The target was the DUF7264 domain-containing protein from Rhodococcus, possibly a single domain of it.

Target sequence: MATRIGWTAHFHIINLNTGGIFTFERTNKDGPIRPGSVAYFLWDNGERWDGEISGAKVSWKVQPNKVALIPHNTEYTIWIEYPTQDPAKPDKYPWIAGHGERWPNR

Starting antibody Fv, each chain numbered sequentially: VH: QVQLVQSGAEVVKPGASVKVSCKASGYDFGYGRLHWVRQAPGQGLEWIGSIFPIMRRINYAQKFQGRATLTVDTSISTAYMELSRLRSDDTAVYYCTRRLYTSTDQRMVWGKGTTVTVSS VL: DIVMTQTPLSLSVTPGQPASISCKSSQSLLHRYGSLYVSWYLQKPGQSPQSLIYKVSNRVSGVPDRFSGSGSGTDFTLKISRVEAEDVGVYYCGQDLGQTLTFGSGTKVEIK

Predicted complex (target, then binder):
Amino acid sequence: MATRIGWTAHFHIINLNTGGIFTFERTNKDGPIRPGSVAYFLWDNGERWDGEISGAKVSWKVQPNKVALIPHNTEYTIWIEYPTQDPAKPDKYPWIAGHGERWPNR
Amino acid sequence: QVQLVQSGAEVVKPGASVKVSCKASGYDFGYGRLHWVRQAPGQGLEWIGSIFPIMRRINYAQKFQGRATLTVDTSISTAYMELSRLRSDDTAVYYCTRRLYTSTDQRMVWGKGTTVTVSS
Amino acid sequence: DIVMTQTPLSLSVTPGQPASISCKSSQSLLHRYGSLYVSWYLQKPGQSPQSLIYKVSNRVSGVPDRFSGSGSGTDFTLKISRVEAEDVGVYYCGQDLGQTLTFGSGTKVEIK
């Protein structure tokens, strides 16, 4: 059997509650996240949710009006970008991917 | 720089199938939805379907459900569109396209198209 | 399915004059905010389509400021403040919801 080399995202379904906020956070077990890093959801309809990085933690608190812009079954990727010496060329990795499901689905 | 390179022109007979390829370069092929659109001679743009490659999640236009098949080979960053039971009105240029996002804007990147001619 | 209806179907414009293209979505919208993702494309003769406007009014990088998009609800408009020879081609509106694309019937723009 062939082994896989390279980075692929973990897959998760995200619940999108109509009228609700969306919150999500994770703590890096290896300590503080490299300064200048960014993390963001990129939804396949073009919407972007920027995460807040503080020390070892990345977090999102997305208000209902922005959550409402994501249709049922829309795919997303959470990208992590680490700065390099060339600011136009960060090291970019797909951390999590999946799709959103609306509740209720309207 | 993102590029979509499509396979060459095809001439096929009615009742047969055709498979068009679209090879992507310069980006993260698996994590962006790729669309197929066709344009018959002198006509407008007609959406066929789309696929999100790493998850193989597929949507088809109702008109093409059951005739079009979208697949990918992520190891070579290539998407495929196969259309079966071809008729003369399937003669068209077939495009692949996807959205490219930057921090400041977004746009569609299009292949140059693959001409498919259905002729007896 | 959403149908996008463009008017006019063709437009012949004296160089330097304005042009306006209308796009109306069908009353059968599939998603409440789908109308917020209206895009405009130009297909020049012999070329693939290219993006002009996304999310109703945002110009793609490199698109001249004589192009502007507007609209809400079901009614959307592309305006060209001064048509130039390089603007010749077929203009399409479309709705881009990520998973699906729809396109208007197209508006051919020619120079008199």
């Amino acid at each position: 059997m062939a082994t896989r080399i390279g980075w692929t995202a973990h897959f998760h379904i995200i619940n999108l509650n109509t009228g609700g906020i969306f919150t999500f956070e994770r703590t890096n077990k290896d300590g503080p996240i490299r300064p200048g890093s960014v993390a963001y959801f990129l939804w396949d309809n073009g919407e972007r949710w920027d995460g807040e990085i503080s020390g070892a933690k990345v977090s999102w608190k997305v208000q209902p009006n922005k959550v409402a812009l994501i249709p049922h079954n829309t795919e997303y990727t959470i990208w992590i970008e680490y700065p390099t010496q060339d600011p136009a060329k960060p090291d970019k990795y797909p951390w999590i991917a999946g799709h959103g499901e609306r509740w209720p689905n309207r | 720089q993102v590029q979509l390179v499509q396979s060459g022109a095809e001439v096929v007979k009615p009742g047969a199938s055709v498979k068009v390829s679209c090879k992507a370069s310069g980006y993260d092929f698996g994590y962006g939805r790729l669309h197929w659109v066709r344009q018959a001679p002198g006509q407008g743009l007609e959406w066929i379907g789309s696929i999100f490659p790493i998850m193989r999640r597929i949507n088809y236009a109702q008109k093409f459900q059951g005739r079009a098949t979208l697949t990918v080979d992520t190891s070579i960053s290539t998407a495929y569109m196969e259309l079966s039971r071809l008729r003369s009105d399937d003669t068209a240029v077939y495009y692949c396209t996807r959205r490219l996002y930057t921090s400041t804007d977004q746009r569609m990147v299009w292949g140059k198209g693959t001409t498919v001619t259905v002729s007896s | 399915d959403i149908v996008m209806t463009q008017t006019p179907l063709s437009l012949s414009v004296t160089p330097g004059q304005p042009a306006s293209i209308s796009c109306k979505s069908s009353q059968s919208l599939l998603h409440r905010y789908g109308s917020l993702y209206v895009s405009w494309y130009l297909q020049k003769p012999g070329q693939s389509p290219q993006s002009l406007i996304y999310k109703v009014s945002n110009r793609v990088s490199g698109v001249p400021d004589r192009f502007s998009g507007s609209g809400s609800g079901t009614d959307f408009t592309l305006k060209i403040s001064r048509v130039e020879a390089e603007d010749v081609g077929v203009y399409y509106c479309g709705q881009d919801l990520g998973q699906t694309l729809t396109f208007g019937s197209g508006t051919k723009v020619e120079i008199k």

All structures and binding effects described here were predicted by computation, not measured.

## Round 1: H:S103R and L:L29D

With the swaps H:S103R and L:L29D, predicted affinity rose, and the pair became the baseline. (H: and L: mark the binder's heavy and light chains; unprefixed residues are the target's.) Neither position had touched the target steadily, and L:D29 still did not. H:R103, in CDR-H3, lay near the like-charged R48, while H:Y101 gained a hydrogen bond to the W43 backbone. That bond may have helped, but neither swap could be credited individually.

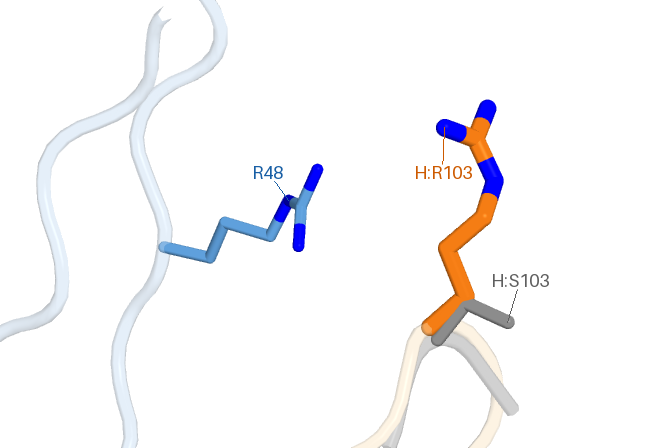
H:S103R beside target R48, with the old side chain gray, the new one orange and target residues blue. Dashes in these pictures mark polar contacts in a single prediction; the discussion ignores those that don't recur across predictions.

## Round 2: H:I54M and H:R57H

Combining H:I54M and H:R57H in CDR-H2 scored far below the baseline. H:I54 had rested against F11, while H:R57 had formed a salt bridge with E75, hydrogen-bonded to the N73 backbone and packed against H99. The variant could not be placed reliably on the target. Histidine is shorter than arginine and mostly neutral, so a lost salt bridge was a plausible cause, though untested alone.

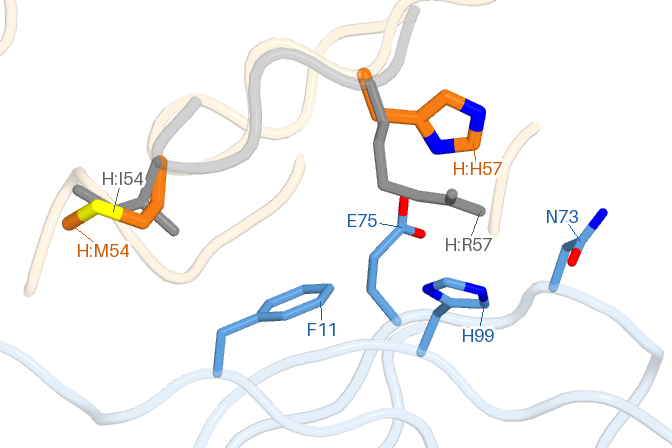
H:R57H and H:I54M, with target F11, N73, E75 and H99.

## Round 3: H:I54F

H:I54F left predicted affinity essentially unchanged. The phenylalanine kept the contact with F11 and also reached A9 and A97. This nonpolar patch apparently had room for a ring, but the wider contact brought no clear benefit, so the baseline kept its isoleucine.

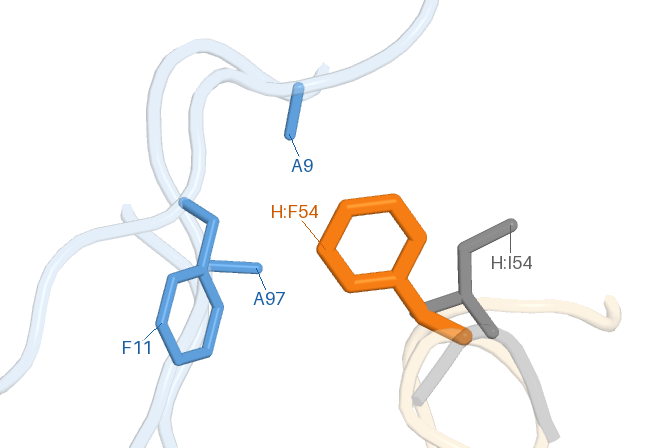
H:I54F, with target A9, F11 and A97.

## Round 4: H:Y31F and H:R99K

The variant carrying H:Y31F and H:R99K scored level with the baseline and was not kept. In CDR-H1, H:F31 lost the tyrosine's hydrogen bond to the A9 backbone but still packed against A9, T77, W79, P94 and A97. In CDR-H3, H:K99 preserved the bond to the D44 backbone while losing contact with G46. Elsewhere, H:R103 gained a salt bridge with D50, and H:Y101 lost its W43 bond. The tyrosine hydroxyl seemed dispensable, although compensation was possible.

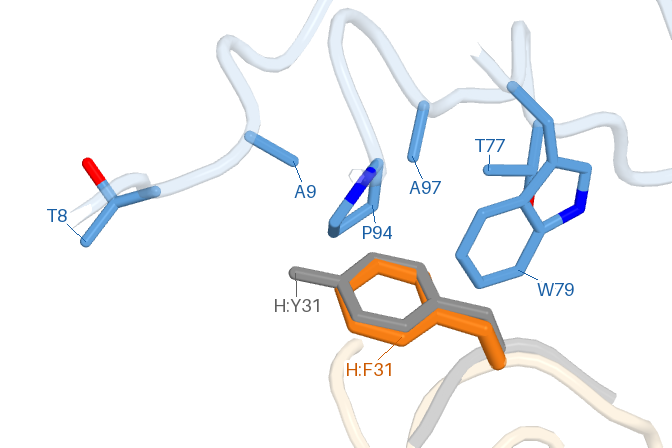
H:Y31F, with target A9, T77, W79, P94 and A97.

## Round 5: H:F52L

After H:F52L in CDR-H2, predicted affinity fell sharply. The phenylalanine had lain against both D44 and E75, whereas leucine reached only E75. A broad, flat ring probably filled the space beside these acidic residues better than a smaller, branched side chain could.

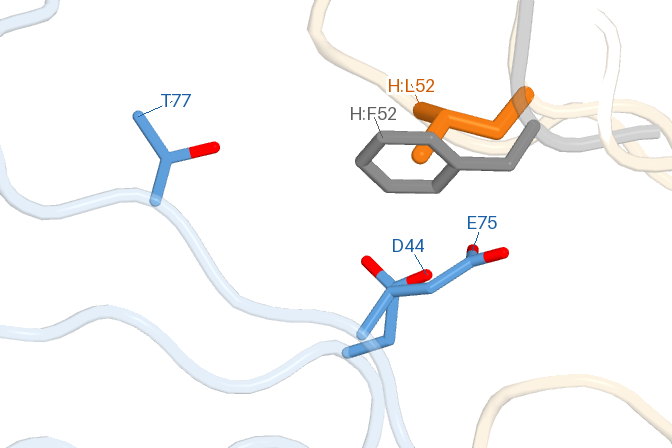
H:F52L, with target D44, E75 and T77.

## Round 6: H:Y31V and L:R32K

H:Y31V with L:R32K made the binder much less likely to bind, by the model. Valine still touched T77 and W79 but lost A9, P94 and A97. In CDR-L1, L:R32 had been near the like-charged R102, and its lysine replacement only grazed R102 and R106. H:R56 also came close to R4, another positive charge. Since phenylalanine had been tolerated at H:31, losing the ring was the likeliest explanation, though the swaps were not separated.

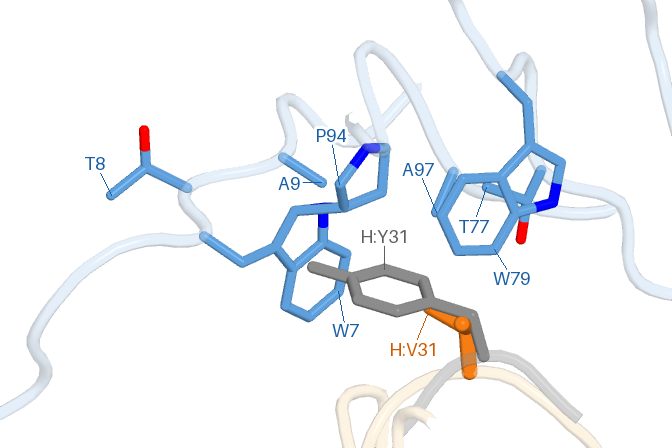
H:Y31V, with target A9, T77, W79, P94 and A97.

## Round 7: H:I54E

Predicted affinity dropped steeply with H:I54E. The isoleucine had packed against F11, but with glutamate the model found no dependable binding arrangement. Pressing a carboxylate against a nonpolar surface costs it water without supplying a partner, which could explain why this position accepted phenylalanine but not glutamate.

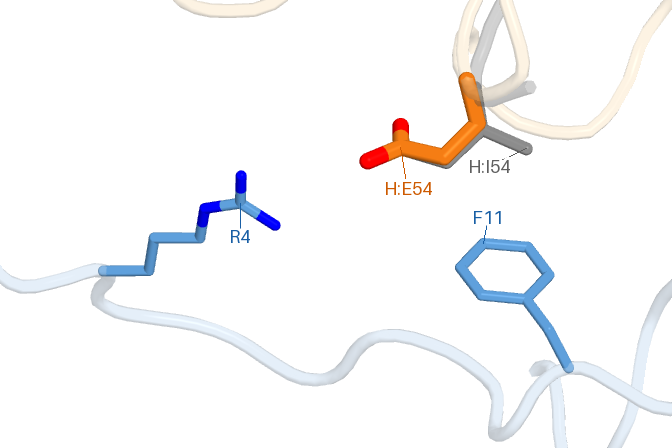
H:I54E overlaid on the earlier design's pose, with target R4 and F11.

## Round 8: H:R33A and L:R32W

Together, H:R33A and L:R32W scored far below the baseline. H:R33, in CDR-H1, had formed salt bridges with D44 and E75; alanine kept only the hydrogen bond from its own backbone to D44. L:W32 removed a positive charge near R102 but merely brushed A68, I70 and R102. Depriving the acidic pair of a partner probably did the damage, though the tryptophan may have contributed.

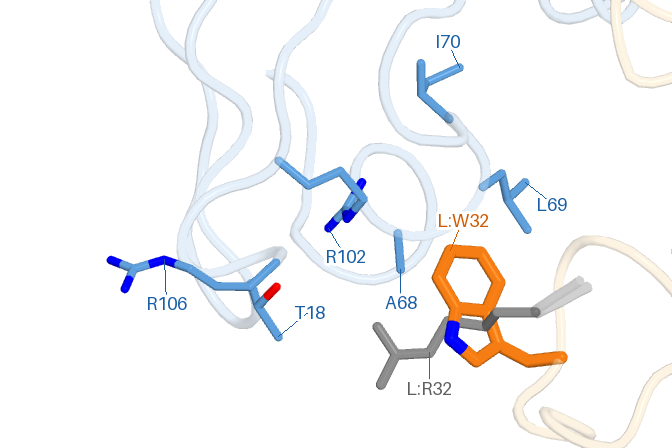
L:R32W, with target A68, L69, I70, R102 and R106.

## Round 9: H:I54F and H:M55R

Pairing H:I54F with H:M55R raised predicted affinity, and both entered the baseline. H:F54 packed against F11 and A97, while H:R55 kept methionine's contact with F11 but lost G98. H:R103 gained a salt bridge with D50, and H:Y101 lost its W43 bond.

Because H:I54F alone had been neutral, the gain pointed to H:M55R, by itself or in concert with the ring. A positive charge may have suited the neighborhood of E75, although H:R55 made no salt bridge.

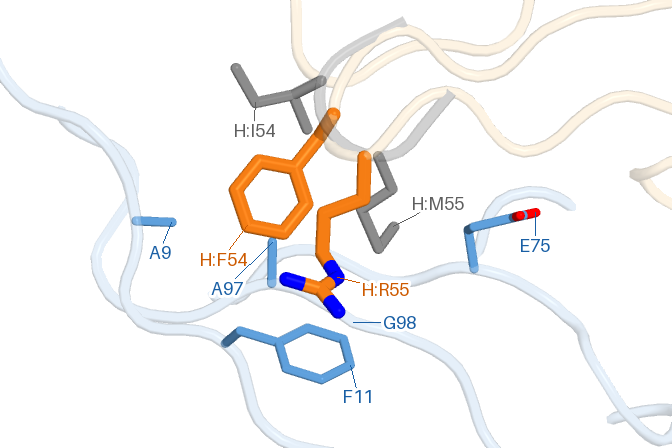
H:I54F and H:M55R, with target A9, F11, E75, A97 and G98.

## Round 10: H:F52Y and L:Y37F

H:F52Y and L:Y37F lowered predicted affinity. H:Y52 kept the packing against D44 and E75 and added a hydrogen bond to T77. In CDR-L1, L:F37 touched N45 and E47 but could not make the tyrosine's hydrogen bonds to N45 and the L69 backbone. Those losses may have outweighed the new bonds, including one from H:R57 to H99, or the added hydroxyl may itself have fitted poorly.

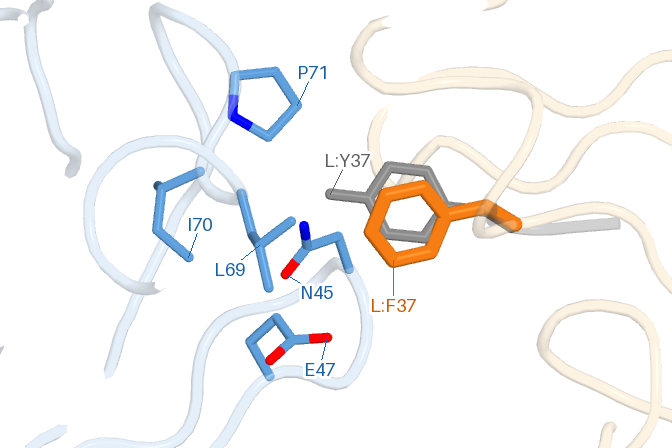
L:Y37F, with target N45, E47 and L69.

## Round 11: L:Y33S

By the model, L:Y33S was about as likely to bind as the baseline, which stayed in place. This CDR-L1 tyrosine had leaned on P71, and the serine touched L69 instead. Shedding a whole ring at no evident cost suggested that this contact contributed little.

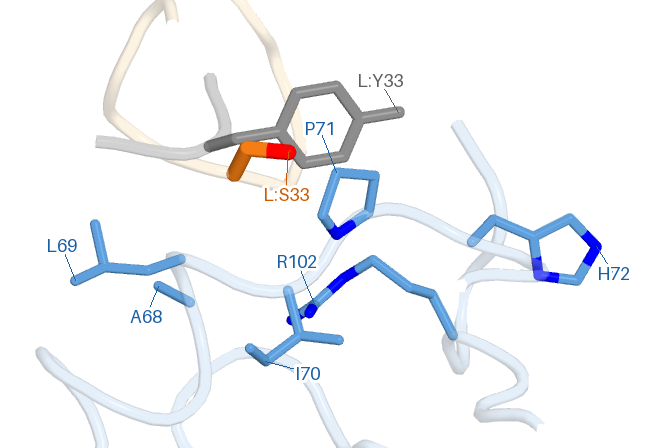
L:Y33S, with target A68, L69 and P71.

## Round 12: H:R33H and L:S35D

With H:R33H and L:S35D, predicted affinity fell a long way. H:R33 had bridged D44 and E75, whereas L:S35, in CDR-L1, had no lasting target contact. The variant's placement was too uncertain to read new contacts from it. As in round 8, losing the arginine's charge and reach was the natural suspect, but the added aspartate could also have mattered.

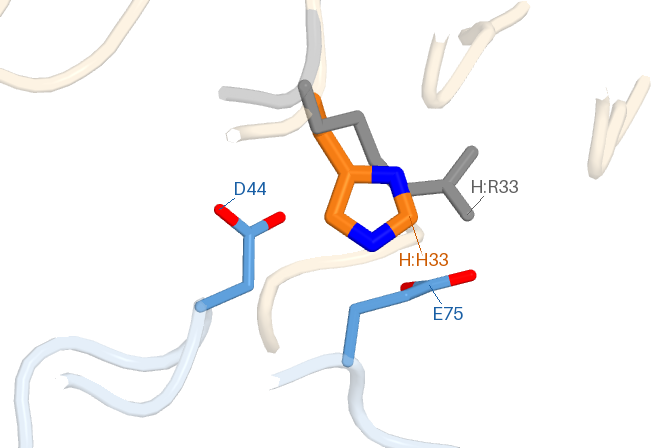
H:R33H overlaid on the earlier design's pose, with target D44 and E75.

## Round 13: H:G30N

H:G30N scored above the baseline and replaced it. Neither glycine nor asparagine at this CDR-H1 position touched the target steadily. Elsewhere, H:R33 gained packing against D44, H:Y101 regained its W43 bond, and L:Q99 bonded to the H72 backbone, while the H:R103 bridge to D50 and the L:Y33 contact with P71 disappeared. The effect was presumably indirect, perhaps because replacing a flexible glycine steadied the loop bearing H:Y31 and H:R33.

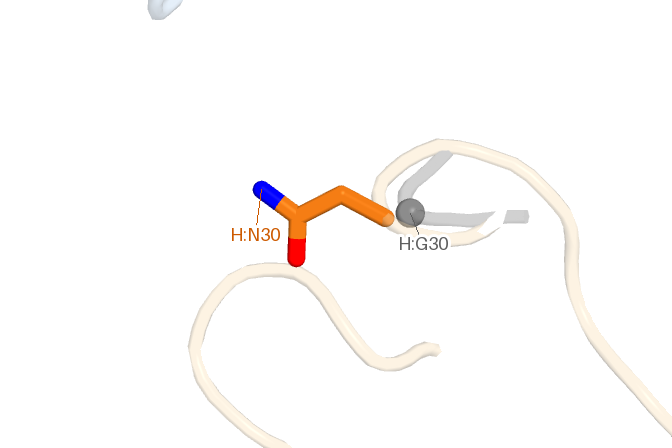
H:G30N, with no target residue near enough to be drawn.

## Round 14: H:R57Y and L:L97I

The swaps H:R57Y and L:L97I left the binder far less likely to bind, by the model. H:Y57 packed against E75 and H99 and hydrogen-bonded to H99, but lost the E75 salt bridge and the N73 backbone bond. In CDR-L3, L:97 made only glancing contacts with either side chain, and L:Q99 lost its H72 bond. The likelier reading was that an uncharged ring could not replace arginine beside E75.

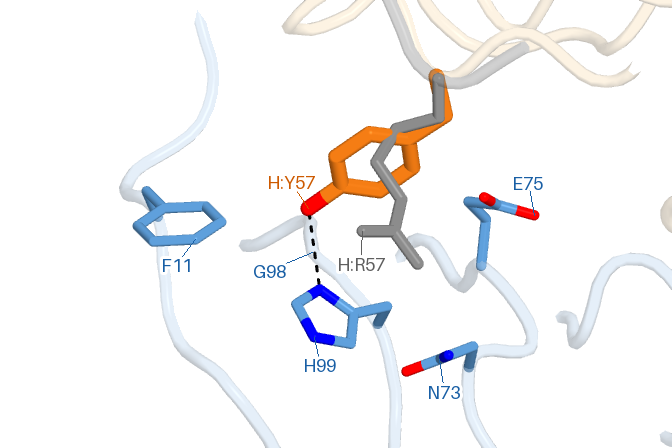
H:R57Y, with target N73, E75 and H99.

## Round 15: H:F54K

H:F54K brought a large fall in predicted affinity. Lysine still touched F11 but no longer A97. The H:F52 and H:R99 contacts with D44 also vanished, as did the L:Y33 contact with A68, although H:R103 regained its D50 bridge. With both glutamate and lysine faring badly here, the site appeared to prefer a nonpolar side chain to either charge.

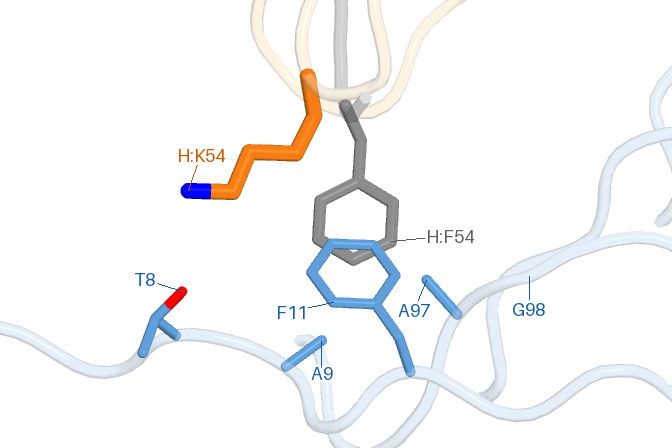
H:F54K, with target A9, F11 and A97.

## Round 16: H:R57K and L:Y33N

The combination of H:R57K and L:Y33N scored below the baseline. Lysine preserved the E75 salt bridge but lost N73 and H99. L:N33 stayed against L69 and traded packing on A68 for a bond to its backbone, while L:Y37 lost packing on N45 and L:Q99 its H72 bond. Since L:33 had tolerated serine, the lysine was the stronger suspect. The milder decline than in rounds 2 and 14 suggested that charge did part of the job and arginine's branched tip the rest.

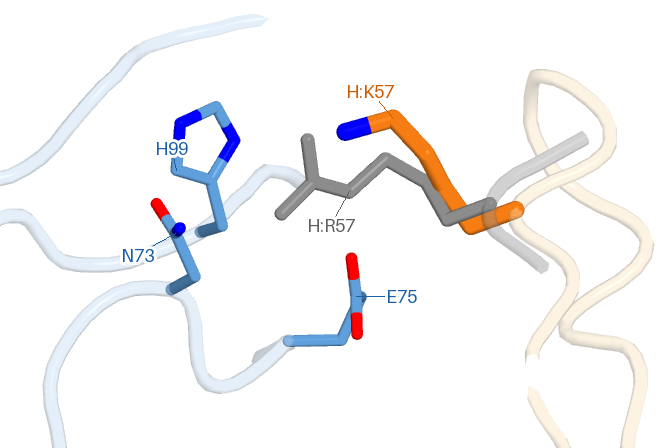
H:R57K, with target N73, E75 and H99.

## Round 17: H:Y31R and L:D96E

Introducing H:Y31R and L:D96E cut predicted affinity heavily. H:Y31 had nestled among A9, T77, W79, P94 and A97, whereas L:D96, in CDR-L3, had only skimmed N45. No trustworthy complex emerged for the variant. A flexible, charged arginine probably suited that largely nonpolar patch poorly, though the light-chain swap could not be ruled out.

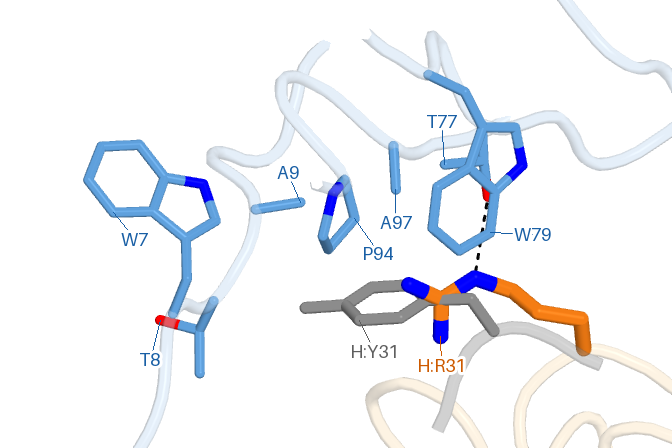
H:Y31R overlaid on the earlier design's pose, with target A9, T77, W79, P94 and A97.

## Round 18: H:R55E

H:R55E scored far below the baseline. Glutamate kept the F11 contact, reached G98 and hydrogen-bonded to H99, but it also put a negative charge near E75. Meanwhile, H:D28 lost W79, H:F52 lost D44 and H:Q106 lost its bond to the G46 backbone. Repulsion plausibly outweighed the added contacts, consistent with arginine having improved on neutral methionine in round 9.

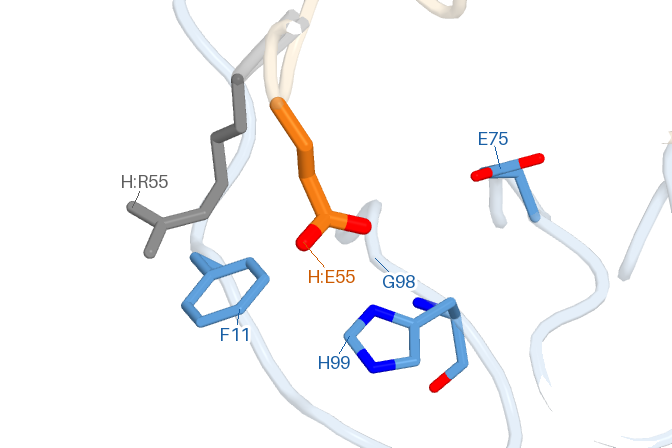
H:R55E, with target F11, E75, G98 and H99.

## What the target wanted

The best design came from round 13 and carried H:G30N, H:I54F, H:M55R, H:S103R and L:L29D. Its predicted affinity was far above that of the start, and its interface was modelled with confidence.

Final sequence: VH: QVQLVQSGAEVVKPGASVKVSCKASGYDFNYGRLHWVRQAPGQGLEWIGSIFPFRRRINYAQKFQGRATLTVDTSISTAYMELSRLRSDDTAVYYCTRRLYTRTDQRMVWGKGTTVTVSS VL: DIVMTQTPLSLSVTPGQPASISCKSSQSDLHRYGSLYVSWYLQKPGQSPQSLIYKVSNRVSGVPDRFSGSGSGTDFTLKISRVEAEDVGVYYCGQDLGQTLTFGSGTKVEIK

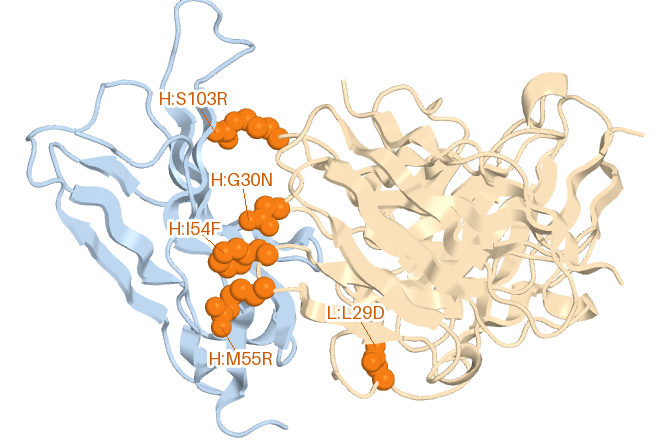
The whole final complex, with the target pale blue, the binder pale orange and side chains that differ from the start as orange spheres.

The predictions favored positive charge around the target's D44 and E75. Arginines at H:33 and H:57 supplied the salt bridges, and every variant replacing either fared worse, although always with a second swap present. Arginine was also favored at nearby H:55, and phenylalanine at H:52 against the acidic pair.

On the adjoining nonpolar surface, the model preferred an aromatic ring at H:31, against A9, T77, W79, P94 and A97, and isoleucine or phenylalanine at H:54, against F11. Asparagine was better than glycine at H:30 despite making no steady contact.

Around them, H:R99 and H:Y101 bonded to the backbone at W43 and D44, L:Y37 and L:K55 engaged E47, and L:Q99 held the backbone at H72 and N73. These positions were tested only in pairs or not at all, so the case for keeping them was weaker. L:33 appeared tolerant of a small side chain.

The predictions argued against either charge at H:54, an acid at H:55, leucine at H:52 and, less directly, losing the ring at H:31. Extra contacts did not reliably help; the model favored side chains that matched the charge and shape of the surface they faced.